The starting design was a 63-residue minibinder, two helices joined by a short loop, modelled against a dethiobiotin synthetase from Eggerthellaceae. The target sequence may represent only one domain of that protein.

Target sequence: MAAGGEASPAPFALLARAHIERLGVSKAEFCRRTLLSEKTYERIRYGRIADRPRPETVMQVCVGLGLPLPDAEELFNAAGYHLGGCVLHEAYRALLAQGGLTVYGCDAALRSLGLPPLARWAEEP

Starting design: SSRRRIRRIRKEIKSLEPLLEAVEEILREEDVFELNPGLFEMKRYVERRLKESRKELEEEERR

This is the structural model for those sequences.
């Protein structure tokens, strides 16, 4: 019945897959909205190894899928993180609490605050 | 336990205070209108969180 019970995907991957399926988001749309690579999408969607994603990756998934804060908190917890408890993760929580931001918008806010950016797709001047 | 809750609450305050300072500093600058749209709401959110956390701490310390 349960596929791959002994090689179960990471809790983060299972929960992220459920949201992707529920929202009907294609691979192309996922990558466009999260700014994550196709390889990252495939690790989440189909990977069998329990990889712990970086907090930045989890944040990009949450923002790209437009998850409300309670769902985002659950996804962070599934990845082994507490959303809060440090300046960076409190900033993540504050951004997620607003809703409706893009990954670019969250990254710009983090950079303005002097906090680590989500990704390195843009070099600082 | 009360000690664990106090430690949790203090950690929240310790994280939220520098975040509020950073947001307030940005909002004092003349380019605030060109910042990410969510920064205005972030100040209100963090202020509310701090007020709630400080109140909770006072209640726990009275026990």
């Amino acid at each position: 019945m349960a596929a791959g019970g002994e090689a179960s995907p990471a809790p983060f991957a299972l929960l992220a897959r459920a949201h992707i399926e529920r929202l009907g988001v294609s691979k192309a749309e996922f990558c466009r909205r999260t700014l994550l690579s196709e390889k990252t999408y495939e690790r989440i969607r189909y990977g069998r190894i329990a990889d712990r994603p970086r907090p930045e990756t989890v944040m990009q998934v949450c923002v790209g899928l437009g998850l409300p804060l309670p769902d985002a908190e659950e996804l962070f917890n599934a990845a082994g993180y507490h959303l809060g408890g440090c300046v960076l993760h409190e900033a993540y929580r504050a951004l997620l609490a607003q809703g409706g931001l893009t990954v670019y918008g969250c990254d710009a806010a983090l950079r303005s605050l002097g906090l680590p950016p989500l990704a390195r797709w843009a070099e600082e001047p | 336990s009360s000690r664990r809750r106090i430690r949790r609450i203090r950690k929240e305050i310790k994280s939220l205070e520098p975040l509020l300072e950073a947001v307030e500093e940005i909002l004092r600058e003349e380019d605030v209108f060109e910042l990410n749209p969510g920064l205005f709401e972030m100040k209100r959110y963090v202020e509310r969180r701090l007020k709630e956390s400080r109140k909770e701490l006072e209640e726990e310390e009275r026990r």

All structures and binding outcomes described here were computed, and none has been checked by experiment.

Both binder helices lay against a largely helical patch of the target. On the first, Lys11 and Ser15 met the target loop at Gly85 and Cys86, with Ser15 hydrogen bonding to its backbone. Leu16, Pro18 and Leu19 covered the target's Val87, Glu90 and Ala91. Leu19 also reached the target's Leu113, as did Val23 and Ile26. From the connecting loop, Asn36 hydrogen bonded to the backbone of the target's Gly105.

On the second helix, the backbone of Gly38 hydrogen bonded to the target's Gln98, and Glu41 rested against the same residue. Leu39, Met42 and Tyr45 covered a mostly nonpolar stretch of the target that included Ala94, Leu95, Ala97, Ala109 and Leu113. Arg49 formed a salt bridge with the target's Glu90 while sitting near the like charge of its Arg93. Each candidate was made from, and compared with, the best design so far, called the incumbent.

## Candidate 1: positions 22 and 46

A22M and V46F together produced a predicted loss of affinity. Ala22, on the first helix, had only grazed the target's Leu113, and Val46, on the second, had only grazed its Ala94. The larger side chains reached further: Met22 packed against the target's Leu113 and Leu115, and Phe46 against Ala94. The binder's Asn36 also gained a hydrogen bond to the target's Ser112.

Elsewhere, however, the binder's Ser15 lost its hydrogen bonds to the target loop, and Pro18 came away from the target's Val87. The added bulk may have shifted the helices on the surface, although neither mutation could be blamed individually. The starting design remained the incumbent.

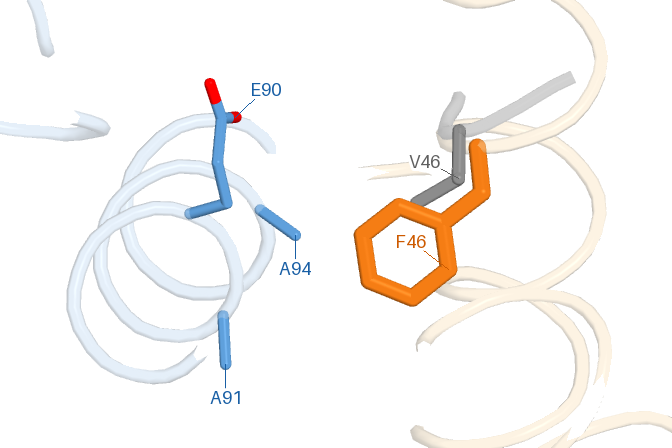
V46F beside the target's Glu90, Ala91 and Ala94, with the old side chain in gray, the new one in orange and target residues in blue. Here and below, any dashes link polar atoms that lie close in one sampled model; the text follows the consensus of the predictions, so the two can differ.

## Candidate 2: position 41

E41N was predicted to bind more tightly. Glu41, on the second helix, had simply leaned on the target's Gln98, whereas Asn41 kept that contact and added a hydrogen bond. Asparagine is shorter and uncharged, and its amide can both donate and accept hydrogen bonds, which plausibly suited a glutamine partner. The gain came even though the binder's Ser15 lost its bond to the target's Gly85 and Tyr45 drew away from the target's Arg93. E41N was carried forward.

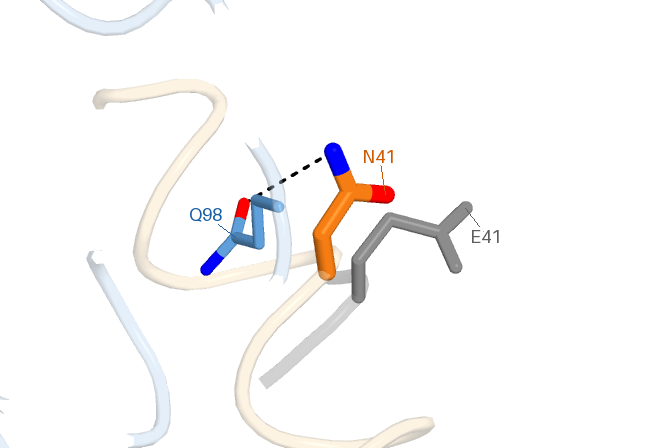
E41N next to the target's Gln98.

## Candidate 3: positions 12 and 15

With E12I and S15A, predicted affinity rose again. Both positions lay on the first helix. Glu12 had been at the fringe of the target's Glu90, and Ile12 made only glancing contact with Glu90 and Gly85. Ala15 gave up the serine's hydrogen bond to the backbone of the target's Cys86, but packed against both Cys86 and Val87. The binder's Tyr45 and Arg49 settled against the target's Arg93, while Lys11, Pro18 and Val23 lost packing contacts.

Removing an acid near Glu90 may have eased repulsion, and alanine favors a helix and fits a close, nonpolar contact. Since the mutations came together, their shares of the gain were unknown. Both joined E41N in the new incumbent.

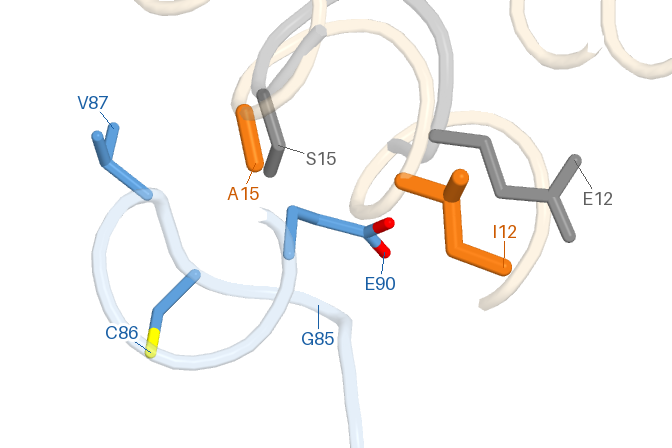
S15A and E12I with the target's Gly85, Cys86, Val87 and Glu90.

## Candidate 4: position 55

K55R left predicted affinity essentially unchanged. Neither lysine nor arginine at this position, far along the second helix, made a lasting contact with the target, and the swap preserved the positive charge. A hydrogen bond from the binder's Asn36 to the backbone of the target's Gly105 appeared in the model, with no evident benefit. Candidate 3 remained the incumbent.

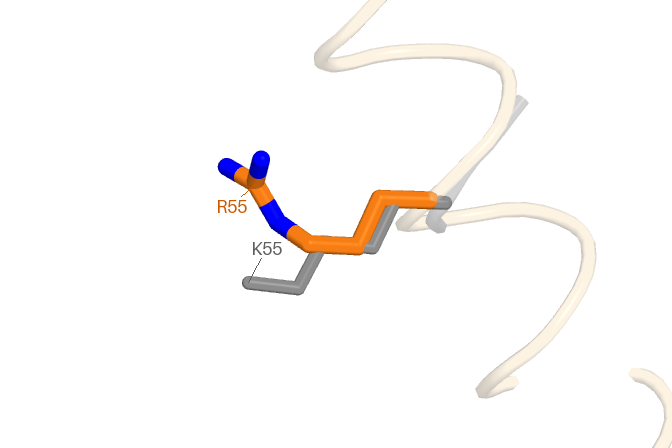
K55R, with no target residue near enough to be drawn.

## Candidate 5: position 8

R8H was predicted to be tolerated, with no clear gain or loss. Arg8, early in the first helix, had packed against the target's His82, and the histidine did the same, which suggested that this contact needed neither the length nor the full charge of arginine. The binder's Asn36 slipped off the target's Ala109 at no apparent cost. The mutation was not kept.

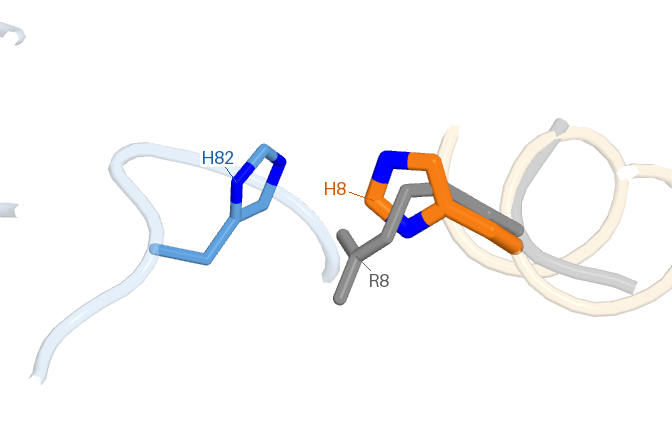
R8H alongside the target's His82.

## Candidate 6: positions 15 and 41

Combining A15E with N41D was expected to reduce affinity sharply. Glu15 hydrogen bonded to the backbone of the target's Val87 and packed against Cys86 and Glu90, replacing alanine's compact contact with Cys86 and Val87. Asp41 still rested on the target's Gln98, and the binder's Val23 took over from Leu19 against the target's Leu113.

Either mutation could have been costly. Glu15 brought a long, negative side chain up against the target's Glu90, while Asp41 kept the shape of asparagine but exchanged its hydrogen bond donor for a charge. Both were discarded.

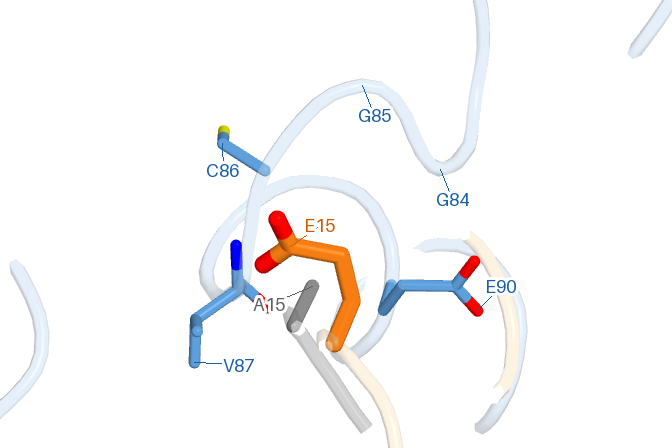
A15E among the target's Gly84, Gly85, Cys86, Val87 and Glu90.

## Candidate 7: position 11

Predicted binding held steady with K11R. In the incumbent, Lys11 on the first helix only brushed the target's Gly85, and arginine came no closer to a real contact. The hydrogen bond between the binder's Asn36 and the target's Gly105 showed up again, once more without moving the outcome. Lys11 stayed.

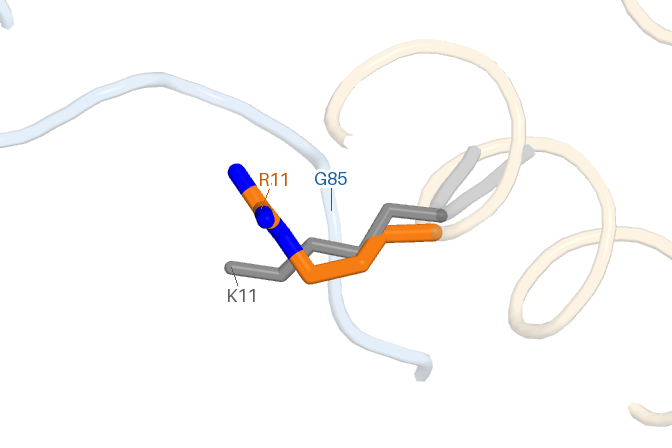
K11R near the target's Gly85.

## Candidate 8: positions 37 and 38

The pair P37N and G38I was predicted to bind more weakly. At the start of the second helix, Pro37 had lightly touched the target's Gln98, whereas Asn37 found no stable partner. Ile38 preserved glycine's backbone hydrogen bond to Gln98 and added packing against the target's Leu101 and Gly105.

The surrounding contacts rearranged. The binder's Leu35 moved onto the target's Ala108 and Ala109 as Asn36 and Leu39 left Ala109, and Val23 replaced Leu19 at the target's Leu113. Proline often helps to define the beginning of a helix, so its removal may have loosened this corner, but this candidate alone could not separate the two mutations. The incumbent was retained.

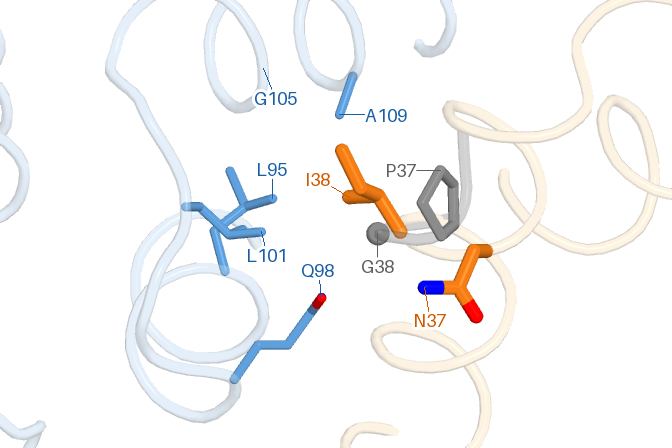
G38I and P37N with the target's Leu95, Gln98, Leu101, Gly105 and Ala109.

## Candidate 9: position 11

K11S made no appreciable difference to predicted affinity. Serine, like lysine, merely skimmed the target's Gly85, and the rest of the interface was undisturbed. Since a short neutral side chain served as well as lysine or arginine, the position appeared to contribute little. The mutation was not carried forward.

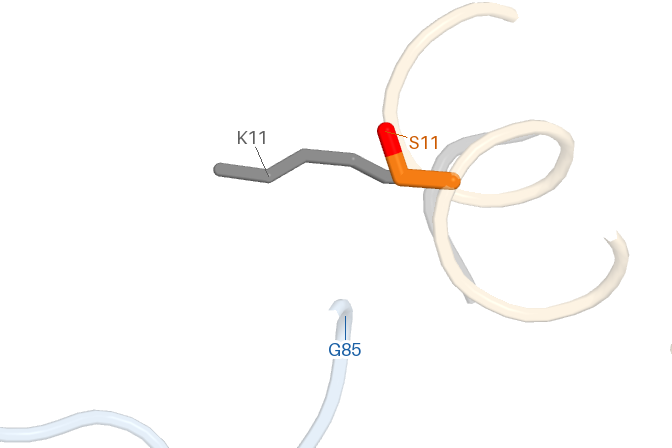
K11S near the target's Gly85.

## Candidate 10: position 15

A15Q caused a large predicted loss. On contacts alone it looked harmless, because Gln15 still packed against the target's Cys86 and Val87 and added a hydrogen bond to the backbone of Gly85. The contacts therefore did not explain the result.

Glutamine is uncharged, so repulsion from the target's Glu90 could not be the common cause here and in candidate 6. A likelier inference was that the helix passed too close to the target loop to accommodate a long polar side chain comfortably, even one that found a hydrogen bond. Ala15 was kept.

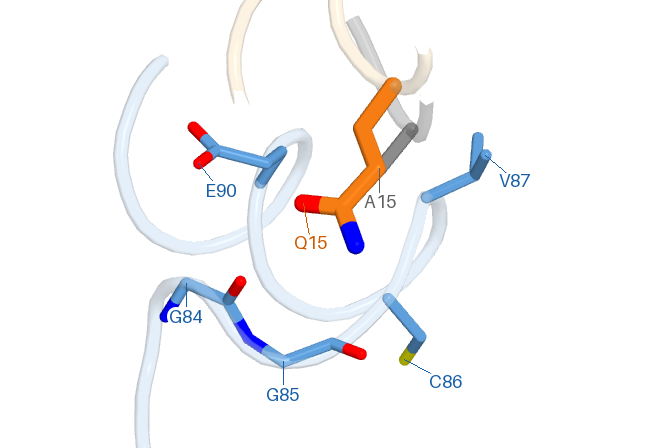
A15Q among the target's Gly84, Gly85, Cys86, Val87 and Glu90.

## Candidate 11: positions 19 and 41

L19V with N41E was predicted to be severely damaging, and the binder could no longer be placed on the target with confidence. In the incumbent, Leu19 had spanned the target's Val87, Glu90, Ala91 and Leu113, and Asn41 had rested on its Gln98. No new contacts could be read reliably.

Valine is shorter than leucine and less favorable in a helix, so it may have left a gap at the center of the interface. N41E undid an earlier gain, but the starting design had docked with Glu41. That cast suspicion on L19V without isolating it. Neither mutation was kept.

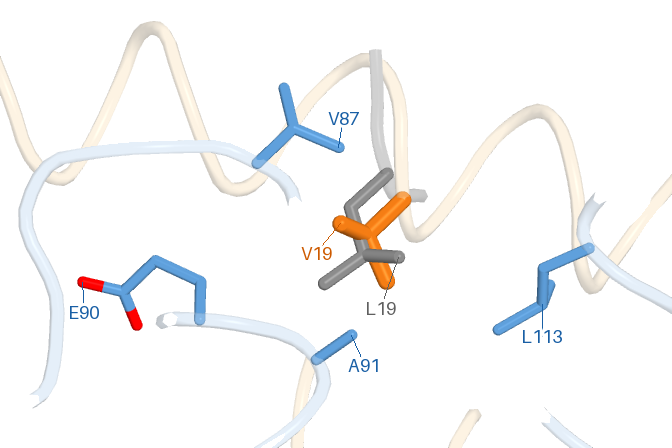
L19V with the target's Val87, Glu90, Ala91 and Leu113.

## Candidate 12: position 41

Predicted affinity fell steeply with N41V. Valine still packed against the target's Gln98, but the backbone hydrogen bond from the binder's Gly38 to that residue disappeared. New packing of the binder's Val23 on the target's Leu113, and of Met42 on Ala91, did not compensate.

Valine branches close to the backbone and has no polar group to offer, so it may have disturbed the arrangement around Gln98. Together with the glutamate and aspartate variants, this pointed to a preference for a small neutral amide. Asn41 remained in place.

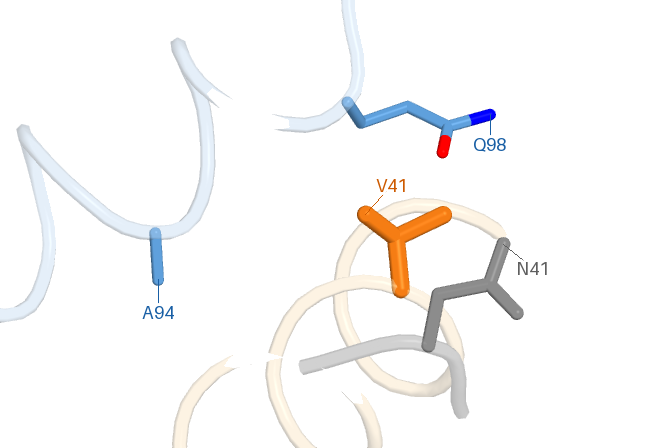
N41V beside the target's Ala94 and Gln98.

## Candidate 13: position 42

M42Q was expected to reduce affinity drastically, and it yielded no trustworthy bound arrangement. Met42, on the second helix, had nestled among the target's Ala94, Leu95 and Leu113. Glutamine has a similar length, but burying its amide there would mean shedding water with few polar partners in return. This single mutation strongly suggested that the methionine was a hydrophobic anchor. Candidate 3 continued as the incumbent.

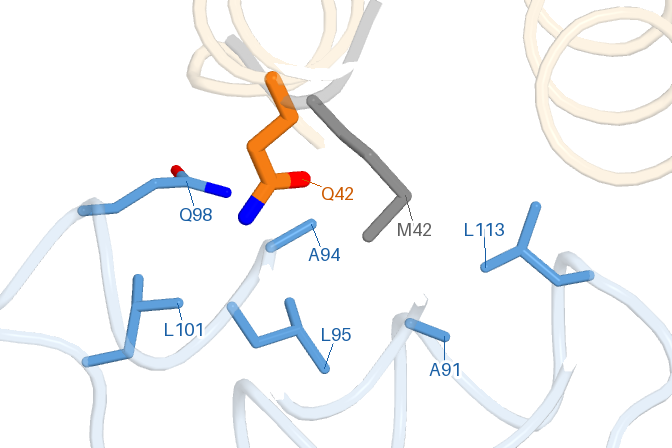
M42Q, laid onto the earlier design's pose, with the target's Ala91, Ala94, Leu95, Gln98, Leu101 and Leu113.

## Candidate 14: position 26

I26V was neutral for predicted binding. Late in the first helix, valine packed against the target's Ser112 and Leu113 just as isoleucine had, while the binder's Val23 replaced Leu19 against Leu113. This part of the interface apparently could spare a little nonpolar bulk. With nothing gained, Ile26 was retained.

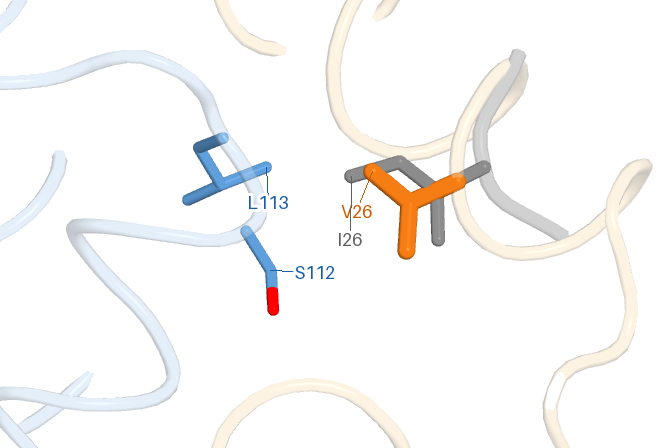
I26V against the target's Ser112 and Leu113.

## Candidate 15: position 38

G38E was predicted to be tolerated but no better than the incumbent. Glu38 kept the backbone hydrogen bond to the target's Gln98 and reached Leu101. The binder's Val23 and Met42 gained contact with the target's Leu113 and Ala91 respectively, while Leu19 left Leu113 and Asn36 left Ala109.

There was evidently room for a side chain here. Any benefit from the extra packing may have been offset by placing a charge beside a leucine. The mutation was not adopted.

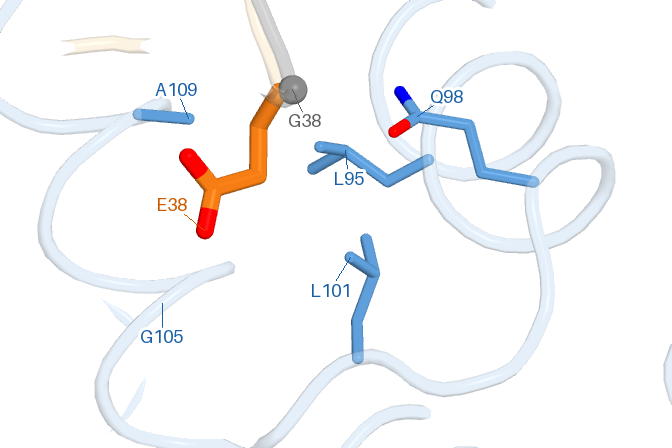
G38E with the target's Leu95, Gln98, Leu101, Gly105 and Ala109.

## Candidate 16: position 38

G38I on its own gave a predicted gain. Ile38 held the backbone hydrogen bond to the target's Gln98 and packed against Leu101 and Gly105, covering surface that glycine could not reach. The binder's Lys11, Val23 and Met42 picked up the target's Gly85, Leu113 and Ala91 respectively, while Leu19 left Leu113, and Asn36 and Leu39 left Ala109.

A nonpolar side chain seemed to suit this patch better than either glycine or glutamate. Because candidate 8 differed from this one only by P37N, its predicted loss could now be traced to replacing the proline, which had masked a useful mutation. G38I was carried forward, and candidate 16 became the incumbent.

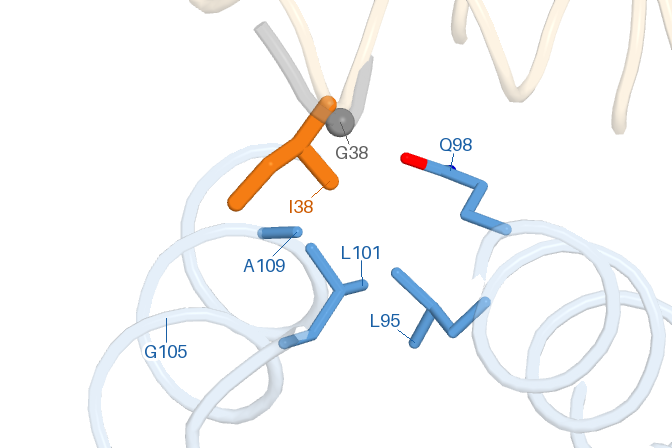
G38I with the target's Leu95, Gln98, Leu101, Gly105 and Ala109.

## Candidate 17: position 11

Tried on the new incumbent, K11R again had no clear effect on predicted affinity. Lys11 now packed against the target's Gly85, and arginine reproduced that contact without adding another. Even at this closer approach the two basic residues seemed interchangeable, and lysine was kept.

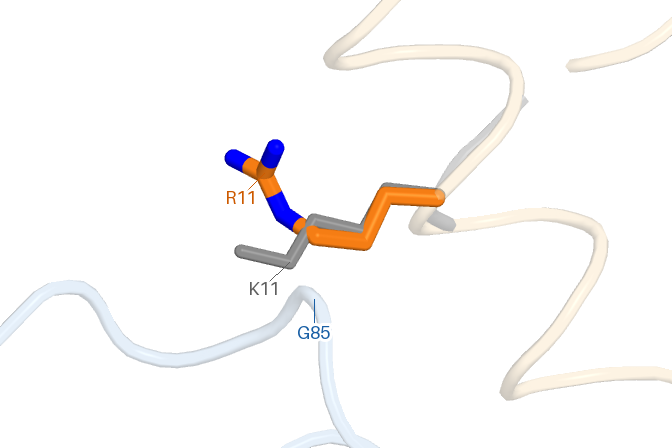
K11R against the target's Gly85.

## Candidate 18: position 55

Repeating K55R in this background brought neither a predicted gain nor a loss. The position still had no persistent contact with the target, and nothing changed elsewhere in the interface. The incumbent stood.

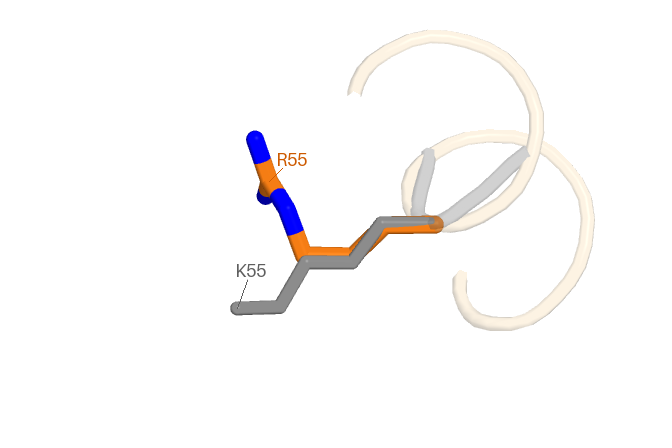
K55R, with no target residue within drawing range.

## Candidate 19: position 16

L16Y was predicted to weaken binding. Leu16, on the first helix, had packed against the target's Glu90, and tyrosine kept that contact while adding a hydrogen bond to it. At the same time, the binder's Arg49 lost its salt bridge with Glu90, Tyr45 lost a hydrogen bond to the target's Arg93, and Ala15 came off the target's Val87.

The bulky ring may have competed with Arg49 for Glu90 and displaced its neighbors, so that the new bond cost more than it supplied. Leu16 was kept.

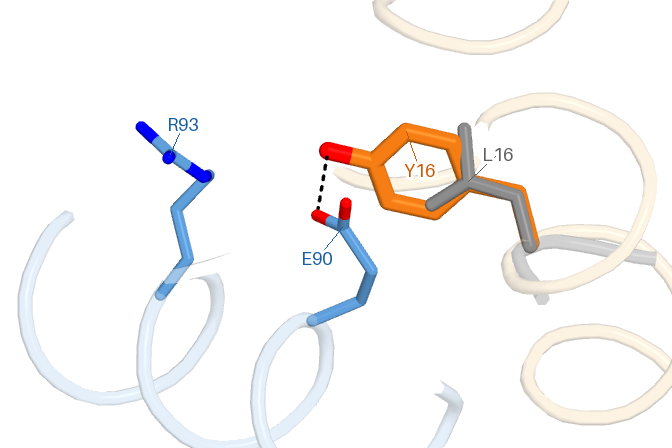
L16Y beside the target's Glu90 and Arg93.

## The final design

The best design overall was candidate 16, which carried E12I, S15A, G38I and E41N. It was predicted to bind much more tightly than the starting design, and its interface was modelled with confidence.

Final design: SSRRRIRRIRKIIKALEPLLEAVEEILREEDVFELNPILFNMKRYVERRLKESRKELEEEERR

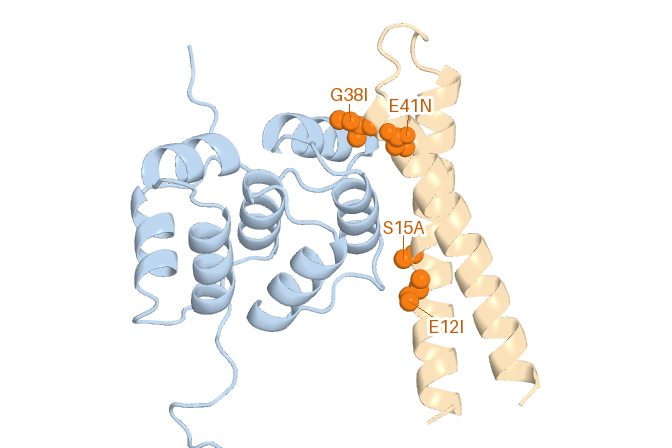
The final complex, with the target in pale blue, the binder in pale orange and the side chains that differ from the start as orange spheres.

## What the predictions favored

The predictions favored a nonpolar core over the target's Val87, Ala91, Ala94, Leu95 and Leu113, supplied chiefly by the binder's Met42 and Leu19. A polar replacement at 42 was severely damaging in the models, and shortening 19 was suspect, though never tested alone. Val23, Ile26 and Leu39 completed the cover of Leu113, with valine also acceptable at 26. Enlarging positions 22 and 46 together was unfavorable.

Around the target's Gln98, the preferred binder had Pro37 to begin the second helix, a hydrophobic Ile38 reaching the target's Leu101 and Gly105, and an intact backbone hydrogen bond from position 38. Asparagine was the best residue tried at 41, ahead of glutamate and far ahead of valine, although its own hydrogen bond to Gln98 did not persist in the final model.

Against the target's Cys86 and Val87, the predictions favored a small residue at binder position 15, with alanine succeeding in company with Ile12. Long polar side chains there were best avoided. Near the target's Glu90 and Arg93, they favored leucine over tyrosine at 16, leaving the Arg49 salt bridge and the Tyr45 contacts intact. Binder positions 8, 11 and 55 were indifferent to the substitutions tried. Across the site, an added hydrogen bond was a poor guide to predicted affinity, and side chains that fitted without upsetting their neighbors generally fared best.